User: The target is a nuclear transport factor 2 family protein from Paraglaciecola.

Target sequence: MNSTHTIEQVMVVLESYFDGLYHADSNILAPLFHSDARYVNTVAGDYMNYSMSEYLSTVKERKSPASLAQSRCDNVISIEIDGESMCFAKLSMMMLGREYLDYLTLIFSDGRWQIVSKVFSYKAIKGGL

Starting minibinder: MSERNKLFLKLLSLVQKALEEVEEEIKEKEEEEDEKEKEDKEEEKRRLEAFLLKILAKKSGIWIRIFRSQ

Modelled complex:
Amino acid sequence: MNSTHTIEQVMVVLESYFDGLYHADSNILAPLFHSDARYVNTVAGDYMNYSMSEYLSTVKERKSPASLAQSRCDNVISIEIDGESMCFAKLSMMMLGREYLDYLTLIFSDGRWQIVSKVFSYKAIKGGL
Amino acid sequence: MSERNKLFLKLLSLVQKALEEVEEEIKEKEEEEDEKEKEDKEEEKRRLEAFLLKILAKKSGIWIRIFRSQ
């Protein structure tokens, strides 16, 4: 077992995650998620707790940052791993006038790293302008 | 992908290469050494890995933590 190999595999998943969000592409996003995954918006007044199918449906309904020619602004803040079984990743990104903080929990299942929990918050970007 | 992420992956590749060289040295010695010496060298490798990952985090700005169950 090699921790750097696990970190590399997780980074590949996170890159696809950022790409899927930037393009609002459910075909990119769907295989990254475990079938039991939960999507949770924690912002007061905007709470939601969706299944993966519900989440992917919302992705299909929005305009992508790419279609609006927005600059990519996505970052990995931290990665915490437990061998080849569990990983917790903190991510930030700016999309569609909001700054997001995403907490992802990933597990190694069916020979690959899959997201089982996306819990996030956001704030409006000042001067929406 | 951000420039930090690109730097991170480049540095990670160098860390992997360094750890592979240490692993090859350990395998060359295992034929001549007893169980205690083998255990000591595996612990040295784990300590080196932790050290290199700490440097990687400092240079990239990406925080990394490895939990190791007993």

Reply: The structures are all computed, so read every effect on binding as a prediction rather than a measurement.

User: Does Gln16Ile/Phe67His in the binder leave binding unchanged?

Reply: Yes, predicted binding is about the same. In the binder's first helix, Ile16 gives up glutamine's hydrogen bonds to target Thr4 and Glu8 and simply rests against Glu8. On the binder's strand, His67 keeps the backbone pairing with target Ile81 and extends it to Gly83. Losses and gains may cancel, but the two changes cannot be separated here. The starting design remains the incumbent.

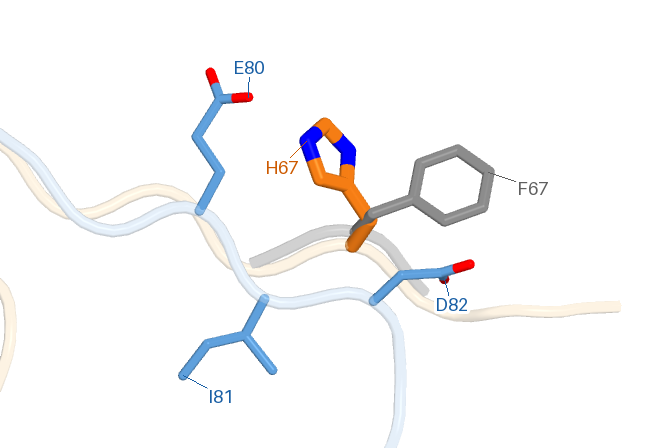
Phe67His beside target Glu80, Ile81 and Asp82, with the old side chain gray, the new one orange and the target's residues blue. In every panel, a dashed line is a polar contact in that particular model; some don't hold up in repeat predictions, and the text doesn't count them.

User: Characterise the binding outcome of Ile62Lys/Ile66Tyr.

Reply: Predicted binding is impaired, and the pair is dropped. Binder Ile62, in a loop, lay against target Val76, while Ile66, on the strand, touched target Ser3 and Ile81. The variant has no reliable pose. A charge beside valine or a bulky ring beside isoleucine could each be responsible.

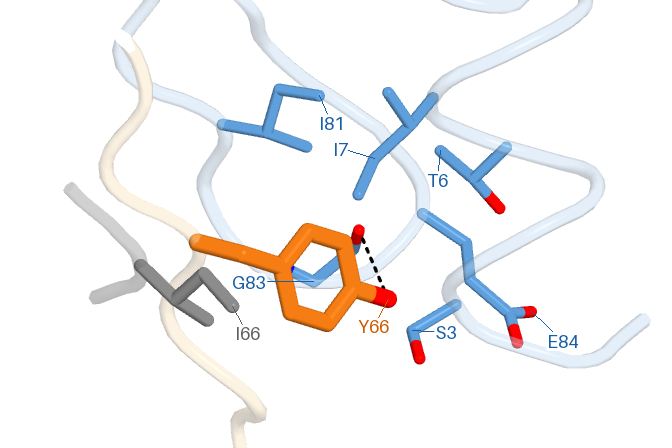
Ile66Tyr with target Ser3, Thr6, Ile7, Ile81, Gly83 and Glu84.

User: Should Phe67Leu be considered a gain-of-binding variant?

Reply: No, it is predicted to be neutral, so the incumbent stands. Leucine keeps the backbone bond to target Ile81 and leans on that residue instead of Asp82, which forms a salt bridge with binder Arg68. The aromatic ring appears dispensable.

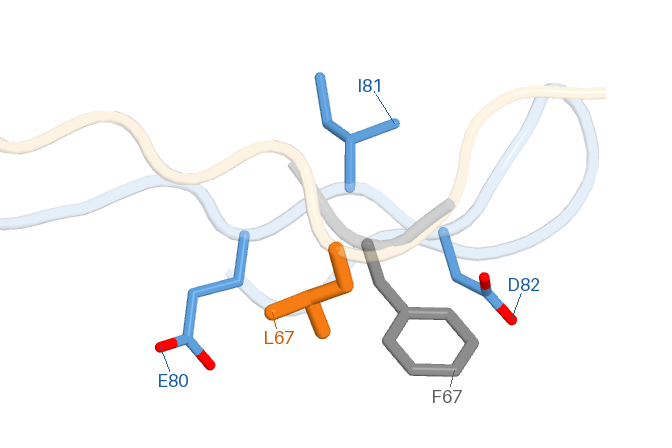
Phe67Leu with target Glu80, Ile81 and Asp82.

User: Suppose I introduce Asn5Arg. What happens to binding?

Reply: Predicted binding increases greatly, and this becomes the incumbent. Asn5, in the first helix, touched only target Met11. Arginine keeps that contact, reaches Phe18, forms salt bridges with Glu15 and Asp74, and hydrogen-bonds to the Asp74 backbone. Its long stem and charged tip suit a hydrophobic patch flanked by acids. That apparently outweighs the nearby positive charge of target Arg72 and the hydrogen bonds lost by binder Arg4 and Gln16.

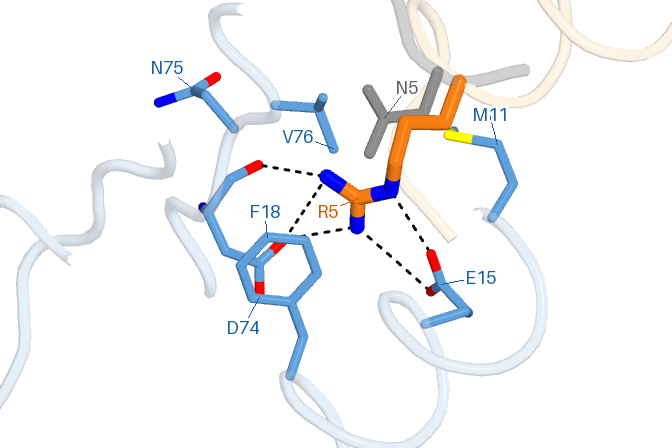
Asn5Arg with target Met11, Glu15, Phe18, Asp74, Asn75 and Val76.

User: If Trp63Glu/Ile66Val went into the binder, would the complex be more or less stable?

Reply: More stable, by prediction, and both changes are carried forward. The contacts do not explain why. Strand residue 63 still pairs with the backbone of target Ile77 and Ile79 and touches Ser78, and residue 66 still meets target Ser3 and Ile81. Neither change can be credited alone.

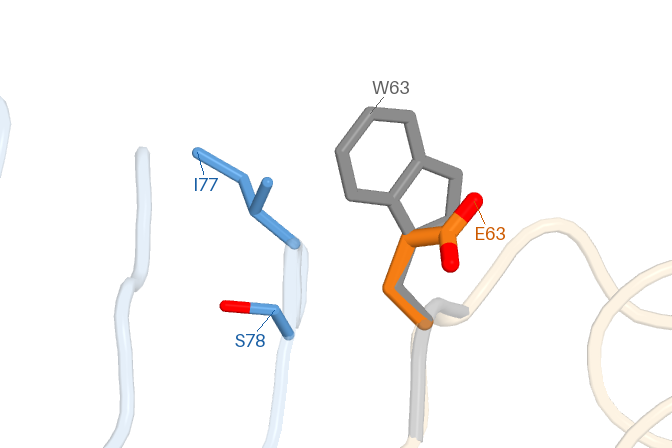
Trp63Glu with target Ile77 and Ser78.

User: Does Arg65Ile leave binding unchanged?

Reply: Yes, it is essentially unchanged in the prediction, and Arg65 stays. Isoleucine loses the salt bridge to target Glu80 but still touches that residue and keeps the backbone bonds to Ile79 and Ile81. This suggests that strand pairing matters more here than charge.

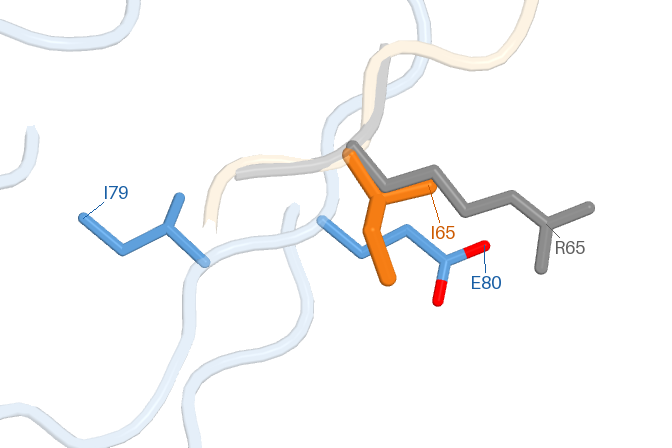
Arg65Ile with target Ile79 and Glu80.

User: How would you characterise the outcome of Phe8Arg?

Reply: Predicted binding is severely impaired, so the change is discarded. Phe8, in the binder's first helix, sits against target Ile7 and Met11. With arginine, no dependable complex emerges. Burying a charge against those hydrophobic side chains would probably be costly.

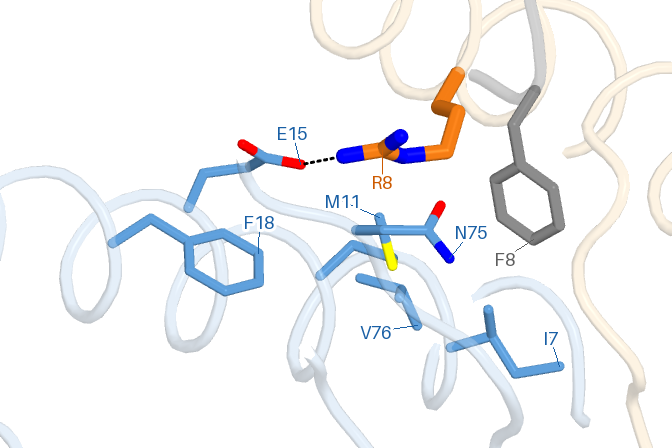
Phe8Arg with target Ile7, Met11, Glu15, Phe18, Asn75 and Val76.

User: Does Phe8Tyr count as a gain-of-binding variant?

Reply: No, it is predicted to lose a great deal of binding, and Phe8 stays. Tyrosine only adds a hydroxyl to the ring that meets target Ile7 and Met11, yet the pose again becomes uncertain. Together with the arginine result, this suggests a snug site with little tolerance for extra length or polarity.

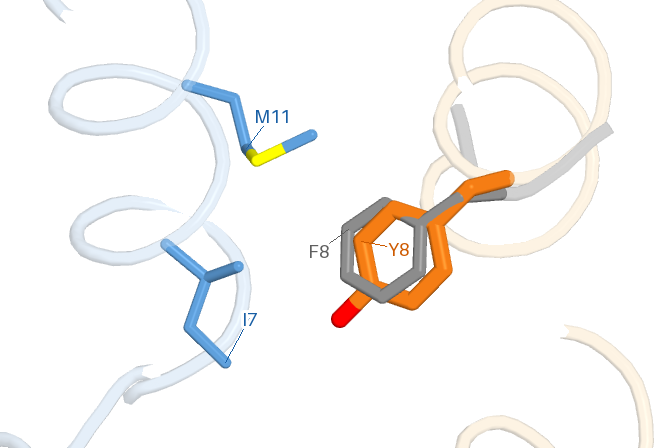
Phe8Tyr with target Ile7 and Met11.

User: What happens to binding if I introduce Leu53Tyr?

Reply: Predicted binding increases, making this the incumbent. Leu53, in the binder's second helix, touched target Ile7, and the larger ring covers Thr4 as well. Binder Ile64 also gains contact with target Ile7 and Ile79, and binder Glu49 hydrogen-bonds to target Ser3, though Gln16 loses its bond to target Glu8. Fuller coverage of the start of the target's helix probably explains the gain.

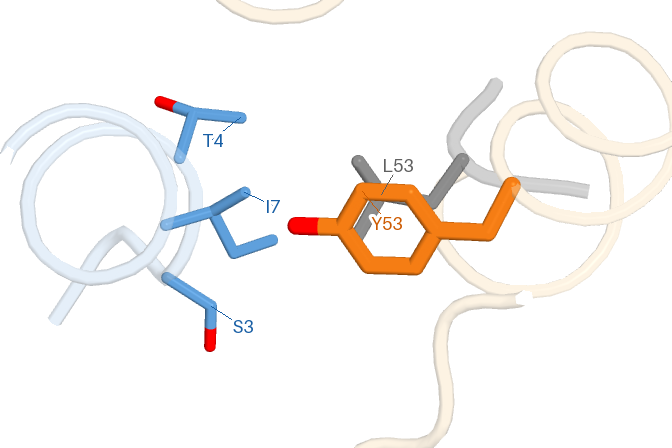
Leu53Tyr with target Ser3, Thr4 and Ile7.

User: Would Ile64Met/Arg65Gln make the complex more or less stable?

Reply: Much less stable in the prediction, and neither change is kept. Ile64, on the strand, touched target Ile7 and Ile79, whereas methionine meets only Ile7. Gln65 retains arginine's backbone pairing and its contact with target Glu80. Farther along, binder Val66 and Phe67 lose their side-chain contacts with target Ile81 and Asp82. Since position 65 tolerated isoleucine, methionine is the likelier cause, perhaps because it lacks the branching that favors a strand, but this round does not isolate it.

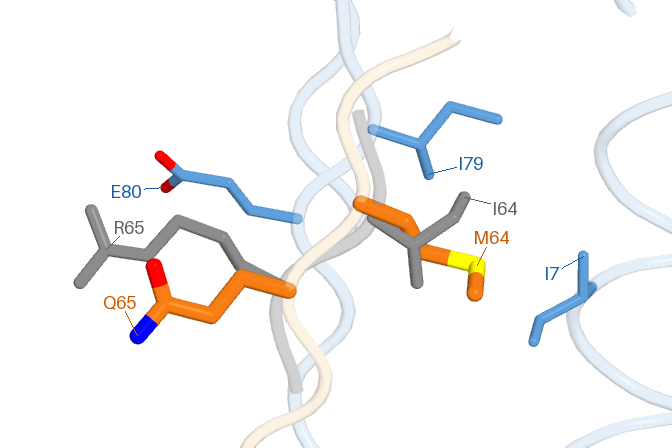
Ile64Met/Arg65Gln with target Ile7, Ile79 and Glu80.

User: Does Met1Glu leave binding unchanged?

Reply: Yes, predicted binding hardly moves, and the incumbent keeps Met1. The binder's first residue trades a contact with target Glu15 for a salt bridge with Arg72. A chain end is often mobile and exposed to water, which may limit the value of either interaction.

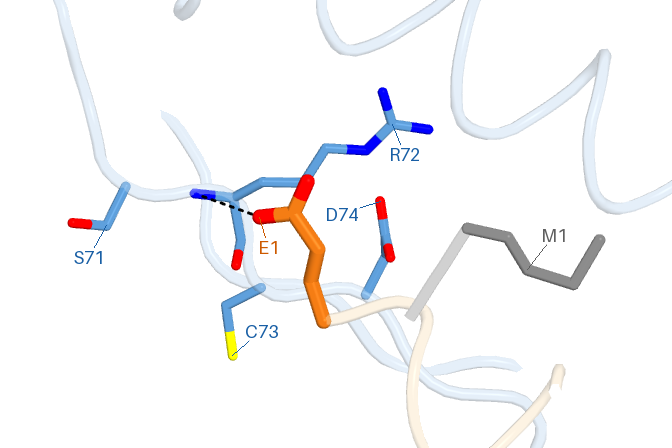
Met1Glu with target Ser71, Arg72, Cys73 and Asp74, the old binder laid onto the new pose.

User: Characterise the outcome of Lys45Ile/Tyr53Arg.

Reply: Predicted binding is strongly impaired, and the pair is dropped. Both lie in the binder's second helix. Lys45 only grazed target Asn2, and isoleucine makes no lasting contact. Arg53 hydrogen-bonds to target Thr4 and still touches Ile7, but replaces a broad ring with a flexible, charged chain. Binder Leu12 and Gln16 also lose contact with target Glu8 and Thr4, respectively. Removing the ring is a plausible cause, though Lys45Ile may contribute.

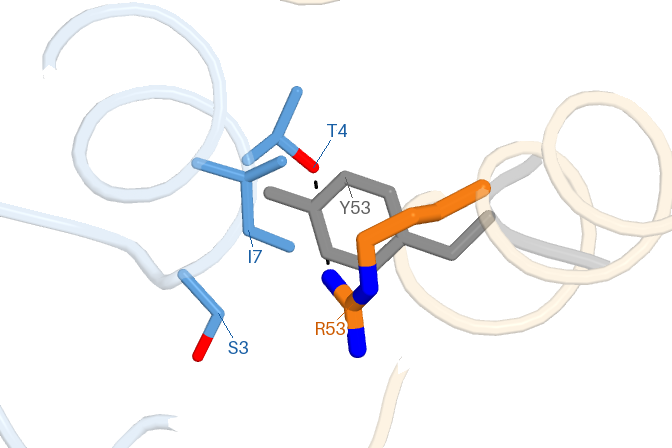
Tyr53Arg with target Ser3, Thr4 and Ile7, the old binder laid onto the new pose.

User: Should Leu12Lys be considered a gain-of-binding variant?

Reply: No, it is predicted to lose binding heavily, so Leu12 stays. That leucine, in the first helix, nestles against target Thr4, Ile7 and Glu8. Lysine might in principle pair with Glu8, but the variant has no trustworthy pose. Hydrophobic contact around Ile7 seems to matter more than a possible salt bridge.

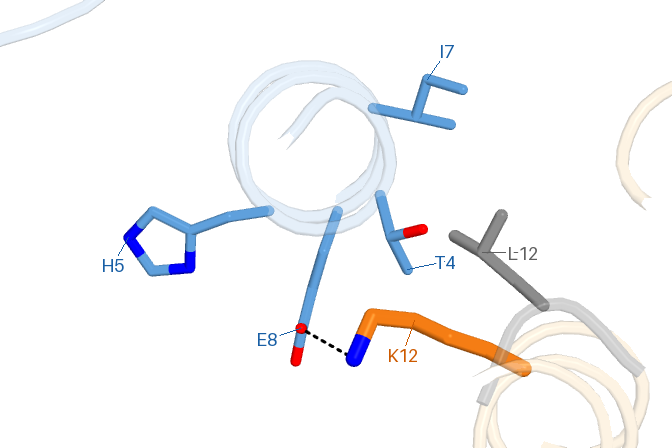
Leu12Lys with target Thr4, His5, Ile7 and Glu8.

User: Say I introduce Arg65Gly. What happens to binding?

Reply: Predicted binding stays about where it was, and the incumbent is unchanged. Removing the side chain ends the contact with target Glu80, yet the backbone bonds to Ile79 and Ile81 survive. As with isoleucine, the position appears to contribute mainly through its backbone.

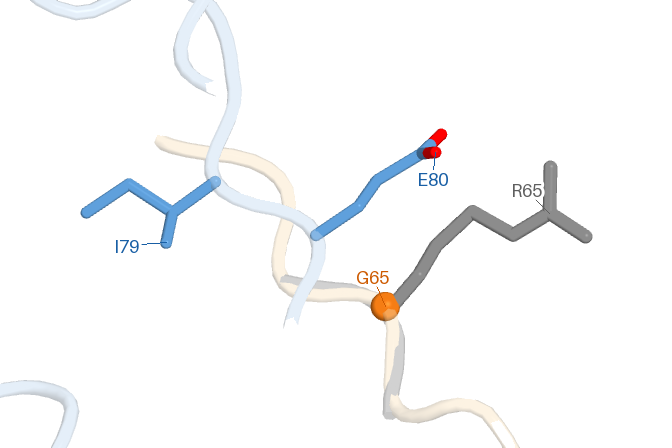
Arg65Gly with target Ile79 and Glu80.

User: If Ile64Val went in, would the complex be more or less stable?

Reply: It is predicted to be more stable, and becomes the incumbent. Valine keeps the contact with target Ile7 and loses the one with Ile79. Methionine lost that contact too, so its absence is unlikely to explain either result. Binder Tyr53 now leans on target Ser3 and hydrogen-bonds to the Thr4 backbone, although the methionine variant also had that bond. A smaller, still branched side chain may simply fit better, but the contacts do not settle it.

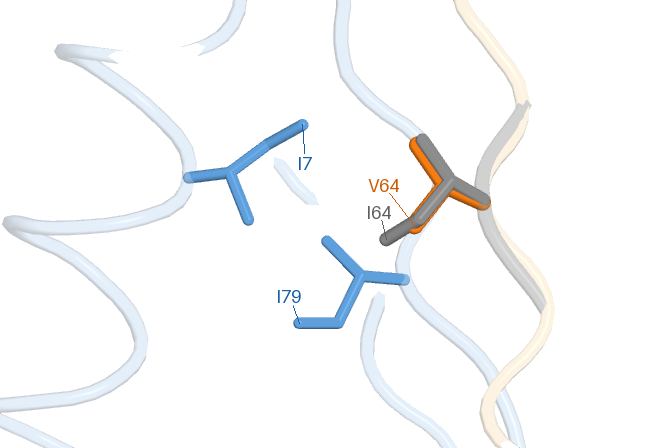
Ile64Val with target Ile7 and Ile79.

User: Does Gln16Ile on its own leave binding unchanged?

Reply: No, predicted binding falls sharply, and Gln16 stays. Either residue touches target Thr4, but with isoleucine, binder Val15 loses contact with Thr4, and binder Glu49 and Tyr53 lose their hydrogen bonds to target Ser3. The same change was tolerated alongside Phe67His in the starting design, so its cost seems to depend on context. It may disturb the arrangement that has since formed around Tyr53.

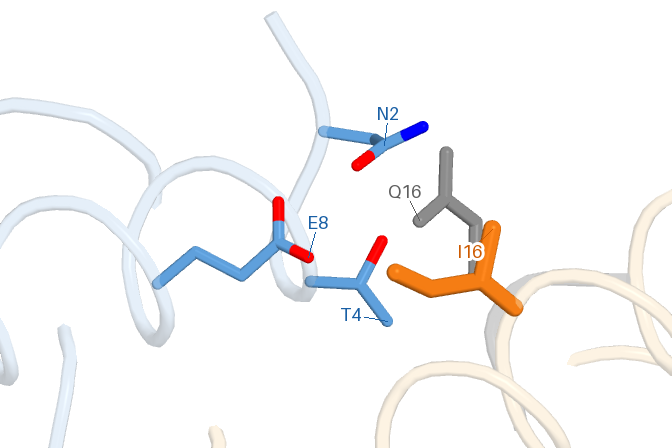
Gln16Ile with target Asn2, Thr4 and Glu8.

User: Characterise the binding outcome of Phe67Arg.

Reply: Predicted binding is impaired, and the change is not kept. Arginine retains the contacts with target Ile81 and Asp82, and adds a salt bridge to Glu80 and a backbone bond to Gly83. However, binder Val66 loses contact with Ile81, and Tyr53 loses its packing against target Ser3 and its bond to the Thr4 backbone. Leucine was tolerated here earlier, so the cost may lie in these shifts rather than in losing the ring.

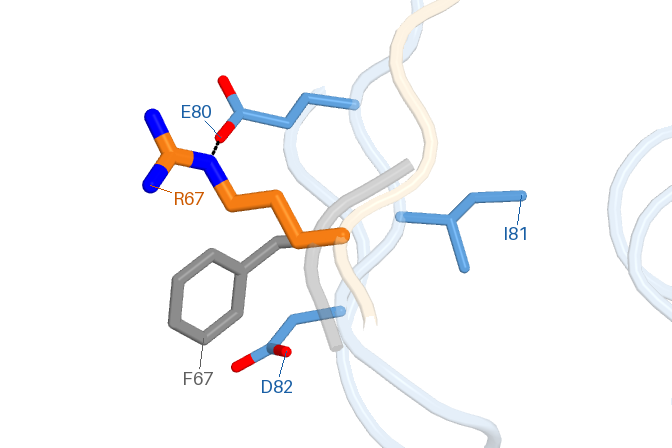
Phe67Arg with target Glu80, Ile81 and Asp82.

User: Which design is best overall, and what does this target want from a binder?

Reply: The best design carries Asn5Arg/Leu53Tyr/Trp63Glu/Ile64Val/Ile66Val. It is predicted to bind far better than the start, with a confidently modelled interface.

Final sequence: MSERRKLFLKLLSLVQKALEEVEEEIKEKEEEEDEKEKEDKEEEKRRLEAFLYKILAKKSGIEVRVFRSQ

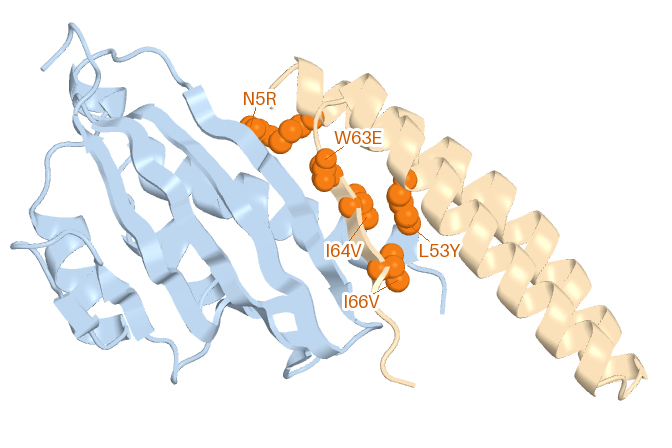
The whole final complex, with the target pale blue, the binder pale orange and the side chains that differ from the start as orange spheres.

The predictions favor hydrophobic cover for the target's helix around Ile7 and Met11, supplied by binder Phe8, Leu9 and Leu12. At binder position 5 they favor a long, positive side chain that crosses target Met11 and Phe18 to reach Glu15 and Asp74. Around target Ser3 and Thr4, they favor an aromatic ring with a hydroxyl at binder position 53, supported by the polar Glu49 and Gln16.

They also favor a binder strand, residues 63 to 67, that pairs backbone to backbone with target Ile77, Ile79 and Ile81. Small, branched valine suits position 64, while Glu63 and Val66 are supported only as a pair. The side chains at 1 and 65 appear forgiving.

The changes to avoid, by these predictions, are a charge or hydroxyl at 8, lysine at 12, isoleucine at 16 in the final setting, and arginine at 67. Lys62, Tyr66, Met64 and Arg53 are suspect, though each appeared only with another change. Salt bridges at the chain end or to target Glu80 bring no predicted gain, and the favored charge is one that also adds hydrophobic contact, as Arg5 does.